Client: What surface does this nanobody cover on its target, the ferric uptake regulation protein?

Target: MASKLELICQAANIKMTPQRKVIAEVISNSSDHPDVEEIYKRANLIDPNISLATVYRTVSLLELHNLLKKLEIGDGKARYEANYSNARHHHHLIDVDSGEILEFADEELEQLKEKIAKKLGYELTDHRLELYGKKIKPE

Starting binder: QVQLQESGGGLVQAGGSLRLSCAASGSSVSDNVMTWYRQAPGKQREWVATMLWDGSTIYASSVEGRFTLSRDNAKNTVYLQMNSLKPEDTAVYYCNLLRDDRKYWGQGTQVTVSS

Predicted complex (target, then binder):
Amino acid sequence: MASKLELICQAANIKMTPQRKVIAEVISNSSDHPDVEEIYKRANLIDPNISLATVYRTVSLLELHNLLKKLEIGDGKARYEANYSNARHHHHLIDVDSGEILEFADEELEQLKEKIAKKLGYELTDHRLELYGKKIKPE
Amino acid sequence: QVQLQESGGGLVQAGGSLRLSCAASGSSVSDNVMTWYRQAPGKQREWVATMLWDGSTIYASSVEGRFTLSRDNAKNTVYLQMNSLKPEDTAVYYCNLLRDDRKYWGQGTQVTVSS
Repeated sequence: MASKLELICQAANIKMTPQRKVIAEVISNSSDHPDVEEIYKRANLIDPNISLATVYRTVSLLELHNLLKKLEIGDGKARYEANYSNARHHHHLIDVDSGEILEFADEELEQLKEKIAKKLGYELTDHRLELYGKKIKPE
Repeated sequence: QVQLQESGGGLVQAGGSLRLSCAASGSSVSDNVMTWYRQAPGKQREWVATMLWDGSTIYASSVEGRFTLSRDNAKNTVYLQMNSLKPEDTAVYYCNLLRDDRKYWGQGTQVTVSS
């Protein structure tokens, strides 16, 4: 069964070699926003002939076609997810200690962003929001 | 048998808006991958935007922020709202349905954006 990202790549007329299919499947099935090295490790376990260079080229190709969203979290490594748009925007909270990325959505936040833009005399057309934090200890 | 019928094309000035419709029969738009393509004279067909069965959408960079996909499942129809149109958006727009590795095409609808 083809991954969601593979199906989108087919729609975008990207030639899907066997190695590109594996890389797309890894990205599509990853919820932890892997960087290129993590994508490579996972893809290489499935197909040992996949090189790091192939992963870099594939990620770059998908980003060029606007199929991947690049997340920059301040540790010098870009992370990736499929570039979906939907009615409910999601945002990311980055754990500054572990690098774990948590997804969240909040309707009041979305309304507040639009309200602020309108107050300044603008229609909001886009935004980028990342939160950074540390886990709160139970005690 | 899957059939697609596009409508809503026309002539519009730059900066204007159009909404294209793709009415499907023989298969549900909510069960399939729905894609819009466009083709200008003398050019290869260009991917515009895709909606997956779960409603997720993805756009080509040339249209992101200006074009919006939506659907009405009761009417079995997908819409492409095109805002802030530019002369380079001039093309025949085709709706496509992907089911079981087969692509089904509509007849196309002409969009012309004058400068």

Consultant: It covers a helical face near the N-terminus, including Lys4, Leu7, Ile8 and Ala11, plus loops carrying Asn66, Leu67 and Asn83 to Ser85. The binder meets this patch mainly through CDR2 and the framework, with some help from CDR1. Numbering runs sequentially along each chain, without an antibody scheme. Every structure and binding effect here, however believable, is computed rather than measured.

Client: The first step is Asp54Glu, in the binder's CDR2. What happens?

Consultant: The modelled interaction gets weaker. Asp54 forms a salt bridge with the target's Lys4, and glutamate forms it too. With the charge preserved, the extra length and flexibility may be the cost. We keep the starting design.

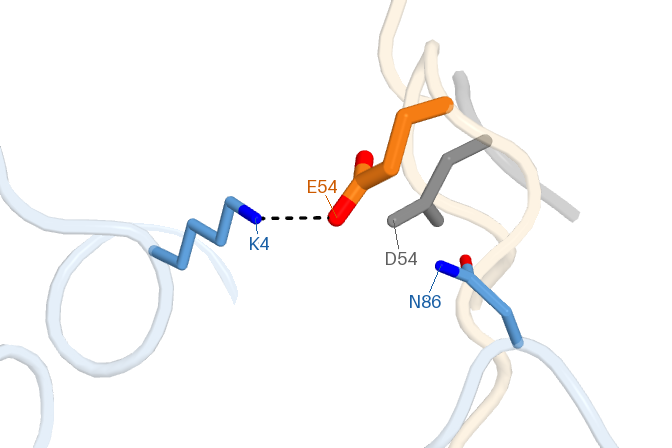
Asp54Glu near the target's Lys4 and Asn86, with the old side chain gray, the new one orange and target residues blue. Dashes in these pictures mark polar contacts in a single prediction; the description keeps to bonds found in a majority of the models.

Client: What about Asp100Asn, in CDR3?

Consultant: The prediction is essentially unchanged. Neither residue holds a steady contact with the target, so removing this charge seems to matter little. The swap is not kept.

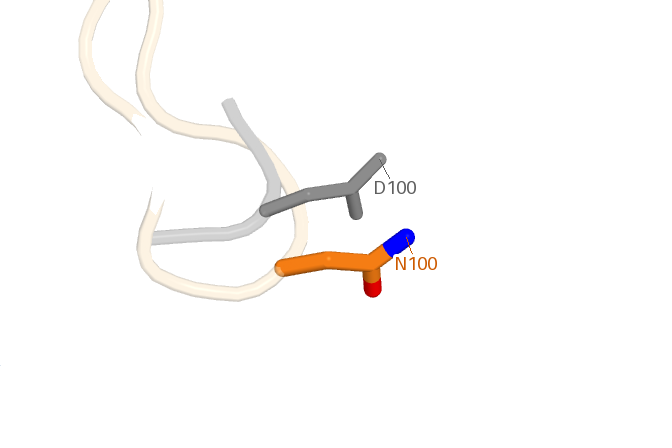
Asp100Asn, with no target residue close enough to draw.

Client: And Leu52Asp, in CDR2?

Consultant: It underperforms badly in silico. Leu52 rests against the target's Lys4, Ile8 and Tyr84, whereas the aspartate variant has no reliable docked position. Despite the nearby lysine, this spot probably needs a hydrocarbon side chain, and burying a carboxylate is costly.

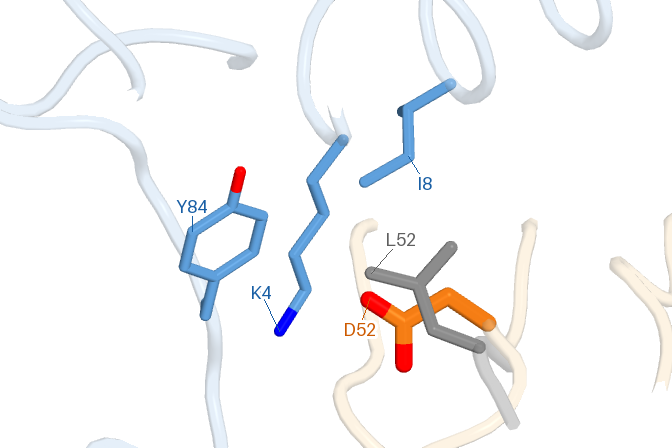
Leu52Asp beside the target's Lys4, Ile8 and Tyr84.

Client: Suppose the charge is positive, with Leu52Arg?

Consultant: The modelled interaction is far weaker here too, and the binder cannot be placed with confidence. Arginine would bring a long, charged side chain next to the target's Lys4 and greasy Ile8, presumably spoiling leucine's fit. Leu52 stays.

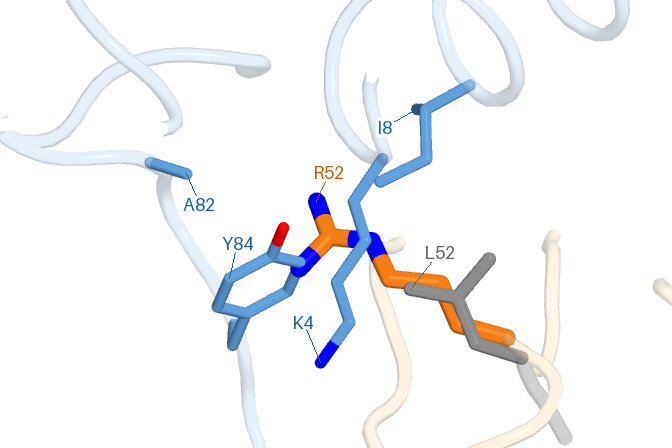
Leu52Arg laid onto the earlier design's pose, near the target's Lys4, Ile8, Ala82 and Tyr84.

Client: How does Val33Phe fare, in CDR1?

Consultant: It falls far behind in silico. Val33 lies against the target's Leu7, but with phenylalanine no convincing complex emerges. Both are hydrophobic, so the likely problem is a ring too large for the space beside the helix.

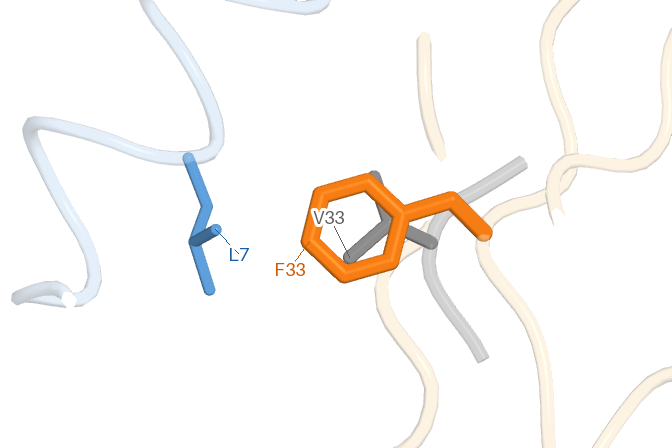
Val33Phe next to the target's Leu7.

Client: What does Leu52Gly do?

Consultant: It weakens the modelled interaction sharply, leaving the binding arrangement uncertain. Glycine has no side chain to cover the target's Lys4, Ile8 and Tyr84. Since it adds no charge, this suggests that leucine's packing is valuable in itself.

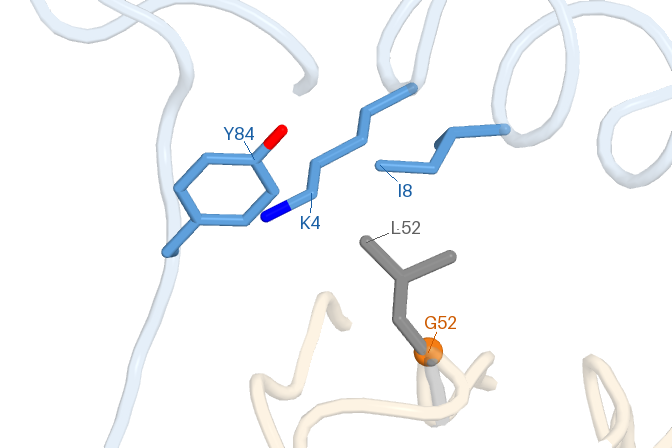
Leu52Gly laid onto the earlier design's pose, with the target's Lys4, Ile8 and Tyr84.

Client: And Gly55Tyr, also in CDR2?

Consultant: The modelled interaction gets stronger, and this becomes the best design so far. Neither glycine nor tyrosine touches the target steadily. Elsewhere, the binder's Ile58 gains contact with the target's Tyr84, while its Thr35 eases off Ala11 and its Thr57 loses a hydrogen bond to the Ser85 backbone. The loop may settle differently, but these contacts do not clearly explain the gain.

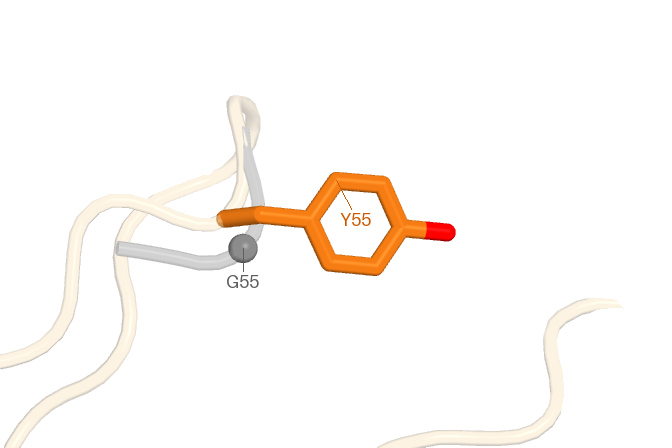
Gly55Tyr, with no target residue near enough to be shown.

Client: With Tyr55 in place, what comes of Val33Leu?

Consultant: It underperforms the best design so far in silico. Valine now only grazes the target's Leu7, and leucine packs against it properly, but the binder's Thr50 loses contact with the target's Ala11. As with phenylalanine, extra bulk may disturb how the binder sits on the helix. Valine stays.

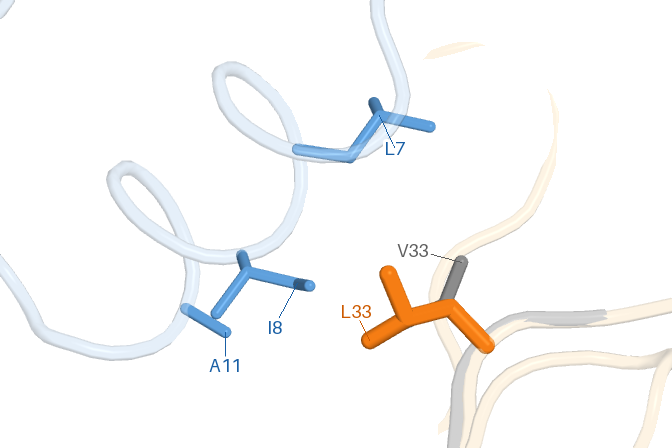
Val33Leu with the old binder laid onto the new pose, near the target's Leu7, Ile8 and Ala11.

Client: What about Asp54Asn?

Consultant: The modelled interaction becomes much weaker, with no dependable placement of the binder. Asparagine is nearly the same shape as aspartate but cannot form the salt bridge to the target's Lys4, which points to the charge being important.

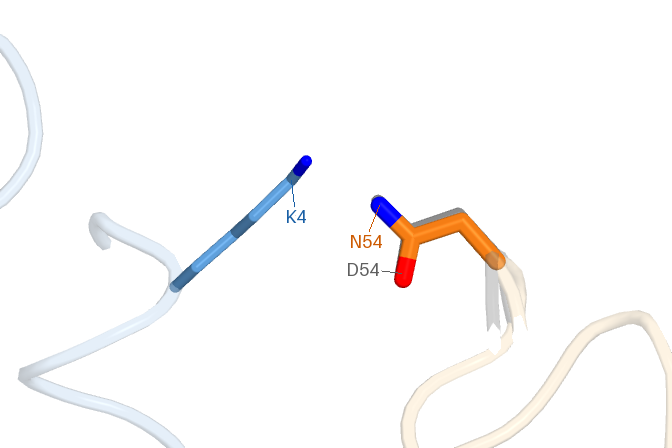
Asp54Asn laid onto the earlier design's pose, beside the target's Lys4.

Client: How about an aromatic residue, Leu52Tyr?

Consultant: It underperforms by a wide margin in silico. In the best design so far, Leu52 nestles against the target's Lys4 and Ile8, while the tyrosine variant yields no trustworthy pose. A broad ring with a polar tip probably cannot match leucine's compact, branched shape.

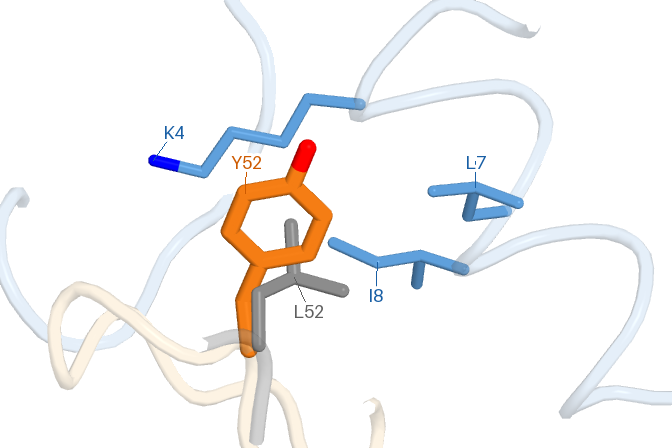
Leu52Tyr near the target's Lys4, Leu7 and Ile8.

Client: And Asp54Ser?

Consultant: The modelled interaction gets weaker, and the binder adopts a different pose. Instead of bridging to the target's Lys4, Ser54 touches Ala2 and Ser3 and hydrogen bonds with Glu25 and the Ser3 backbone. These new contacts apparently do not make up for the original arrangement, so Asp54 stays.

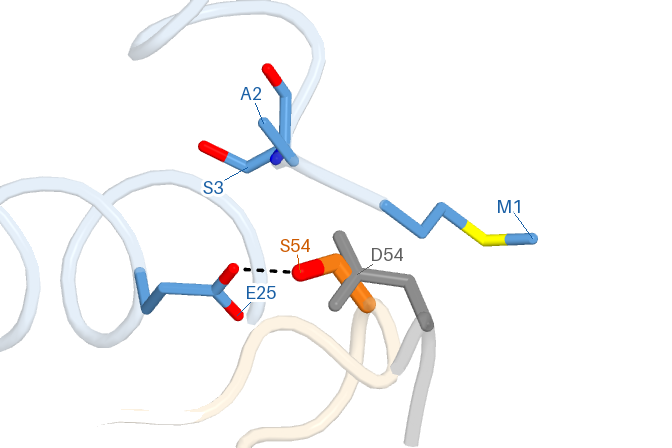
Asp54Ser with the old binder laid onto the new pose, by the target's Met1, Ala2, Ser3 and Glu25.

Client: What happens with Thr35Met, in CDR1?

Consultant: The modelled interaction is far weaker, and it is unclear where the binder would sit. Thr35 just brushes the target's Ala11. That light contact need not mean spare room, and the longer methionine may crowd the helix or its own binder neighbours.

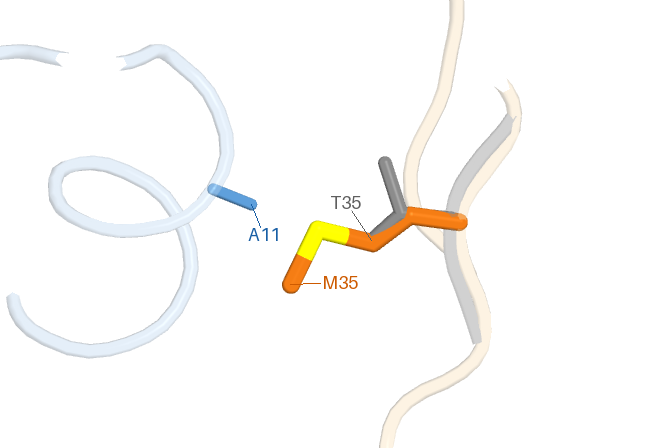
Thr35Met laid onto the earlier design's pose, opposite the target's Ala11.

Client: And Ser56Asp, back in CDR2?

Consultant: It outperforms in silico and is now the best design so far. Ser56 leans on the target's Tyr84. Aspartate keeps that contact, packs against Lys4 and forms a salt bridge with it. Giving the lysine a second acidic partner alongside the binder's Asp54 is the likely benefit.

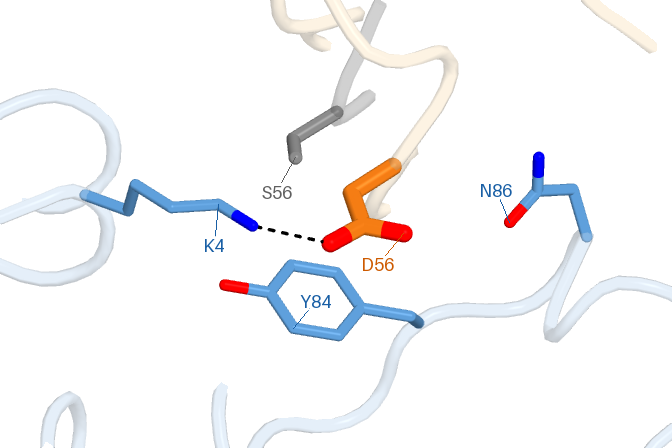
Ser56Asp among the target's Lys4, Tyr84 and Asn86.

Client: With both Tyr55 and Asp56 present, how does Val33Leu fare?

Consultant: The modelled interaction again gets weaker. Leucine turns valine's faint contact with the target's Leu7 into firm packing, so the contacts alone do not explain the decline. The repeated result suggests that this position favors a small side chain.

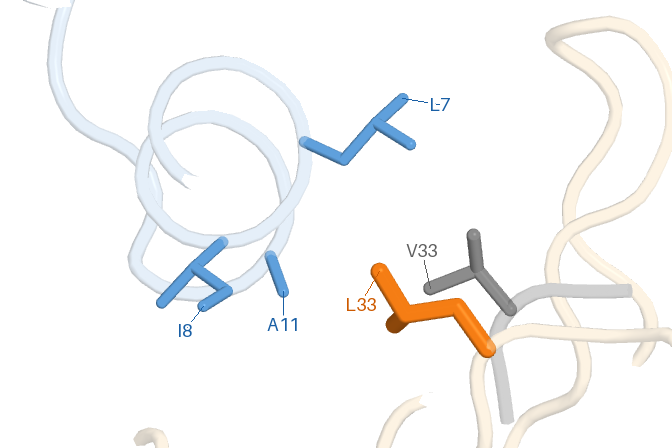
Val33Leu beside the target's Leu7, Ile8 and Ala11.

Client: What if this step restores glycine, with Tyr55Gly?

Consultant: That underperforms in silico. In the best design so far, the Tyr55 backbone hydrogen bonds to the target's Asn86, while glycine makes no lasting contact. Because the bond comes from the backbone, tyrosine may help by restraining a loop that glycine leaves flexible. Tyr55 stays.

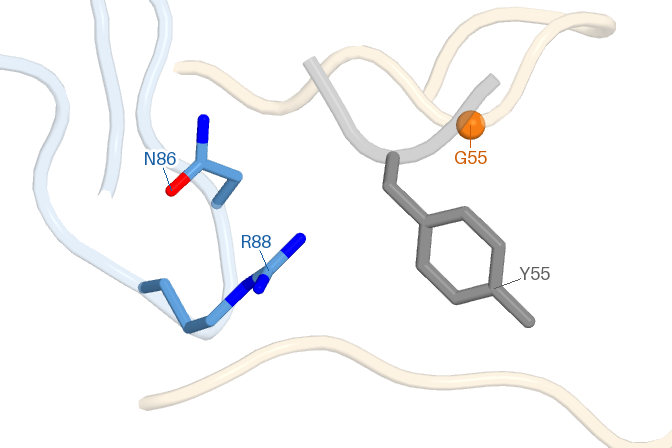
Tyr55Gly near the target's Asn86 and Arg88.

Client: What does Ile58Ala do, further along CDR2?

Consultant: The modelled interaction holds about level. Ile58 packs against the target's Ile8, Leu67, Asn83 and Tyr84, while alanine reaches only Ile8, and the binder's Trp53 also loses touch with Lys4. However, its Tyr55 gains a backbone hydrogen bond with the target's Ala87 and packs against Arg88, and its Thr68 meets the target's Glu103. These gains may offset the losses. Ile58 is retained.

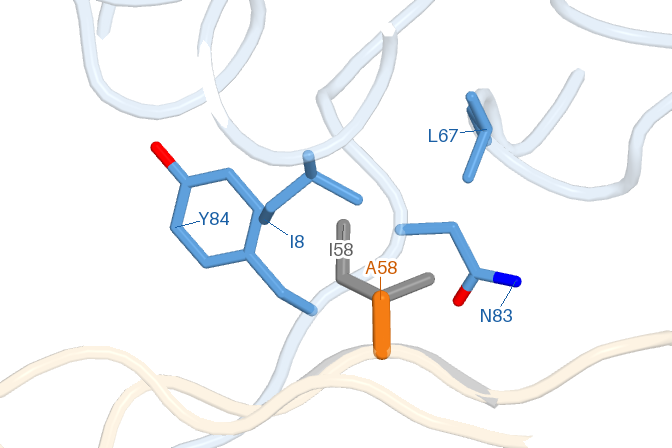
Ile58Ala with the old binder laid onto the new pose, among the target's Ile8, Leu67, Asn83 and Tyr84.

Client: And Ser28Ala, in CDR1?

Consultant: It performs about the same in silico. Neither residue engages the target consistently, so the hydroxyl appears dispensable. The best design so far is unchanged.

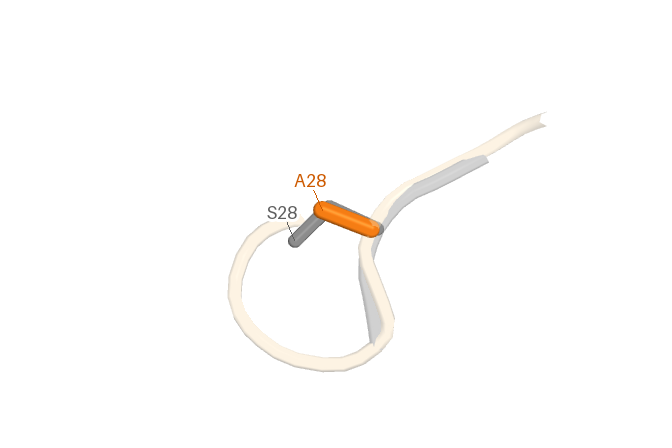
Ser28Ala with the old binder laid onto the new pose and no target residue close enough to draw.

Client: What about Asp56Glu?

Consultant: The modelled interaction gets weaker. Glutamate keeps the salt bridge to the target's Lys4 and the contact with Tyr84, but no longer packs against the lysine. The binder's Lys103 gains a hydrogen bond to the target's Gln10 backbone, evidently without compensating. As at position 54, the shorter acid seems to fit better.

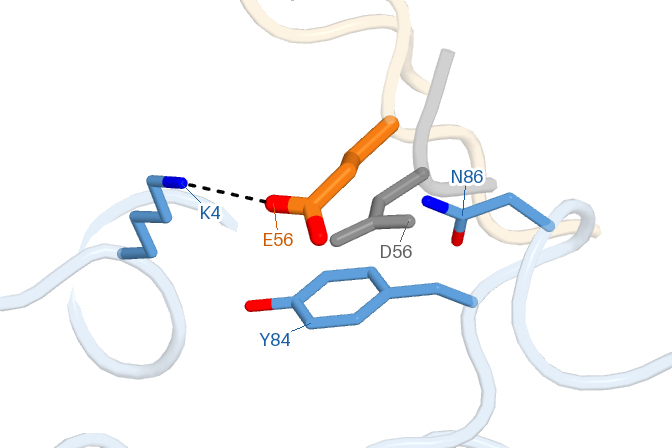
Asp56Glu near the target's Lys4, Tyr84 and Asn86.

Client: Which design is best overall?

Consultant: The one carrying Gly55Tyr and Ser56Asp. It far outperforms the start in silico, though its predicted interface is only moderately certain.

Final binder: QVQLQESGGGLVQAGGSLRLSCAASGSSVSDNVMTWYRQAPGKQREWVATMLWDYDTIYASSVEGRFTLSRDNAKNTVYLQMNSLKPEDTAVYYCNLLRDDRKYWGQGTQVTVSS

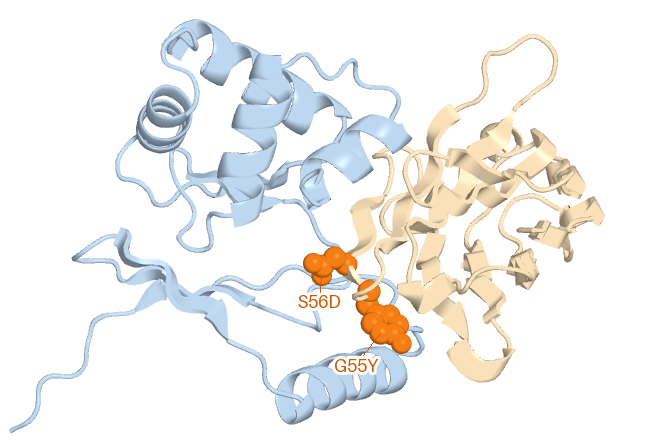
The whole final complex, with the target pale blue, the binder pale orange and side chains that differ from the start as orange spheres.

Client: So what does this target want from a binder?

Consultant: The predictions favor a CDR2 fitted around the target's Lys4 and Ile8. That means leucine at binder position 52 to pack against both, and aspartates at 54 and 56 to pair with the lysine. Between them, tyrosine is preferred to glycine at 55, possibly for loop shape.

Around this core, the binder's Tyr37, Trp47 and Trp53 cover the target's helix, while Thr57, Tyr59, Ser61 and Glu64 meet its loops around Asn66 and Ser85. No swap tests these, so their individual importance is unknown. Position 58 makes broad contacts yet tolerates alanine, and the swaps at 28 and 100, which lack steady contacts, change little.

The predictions argue against charge, an aromatic ring or glycine at 52, neutral residues at 54, the longer glutamate at 54 or 56, and extra bulk at 33 or 35, where small side chains appear to suit the target's helix.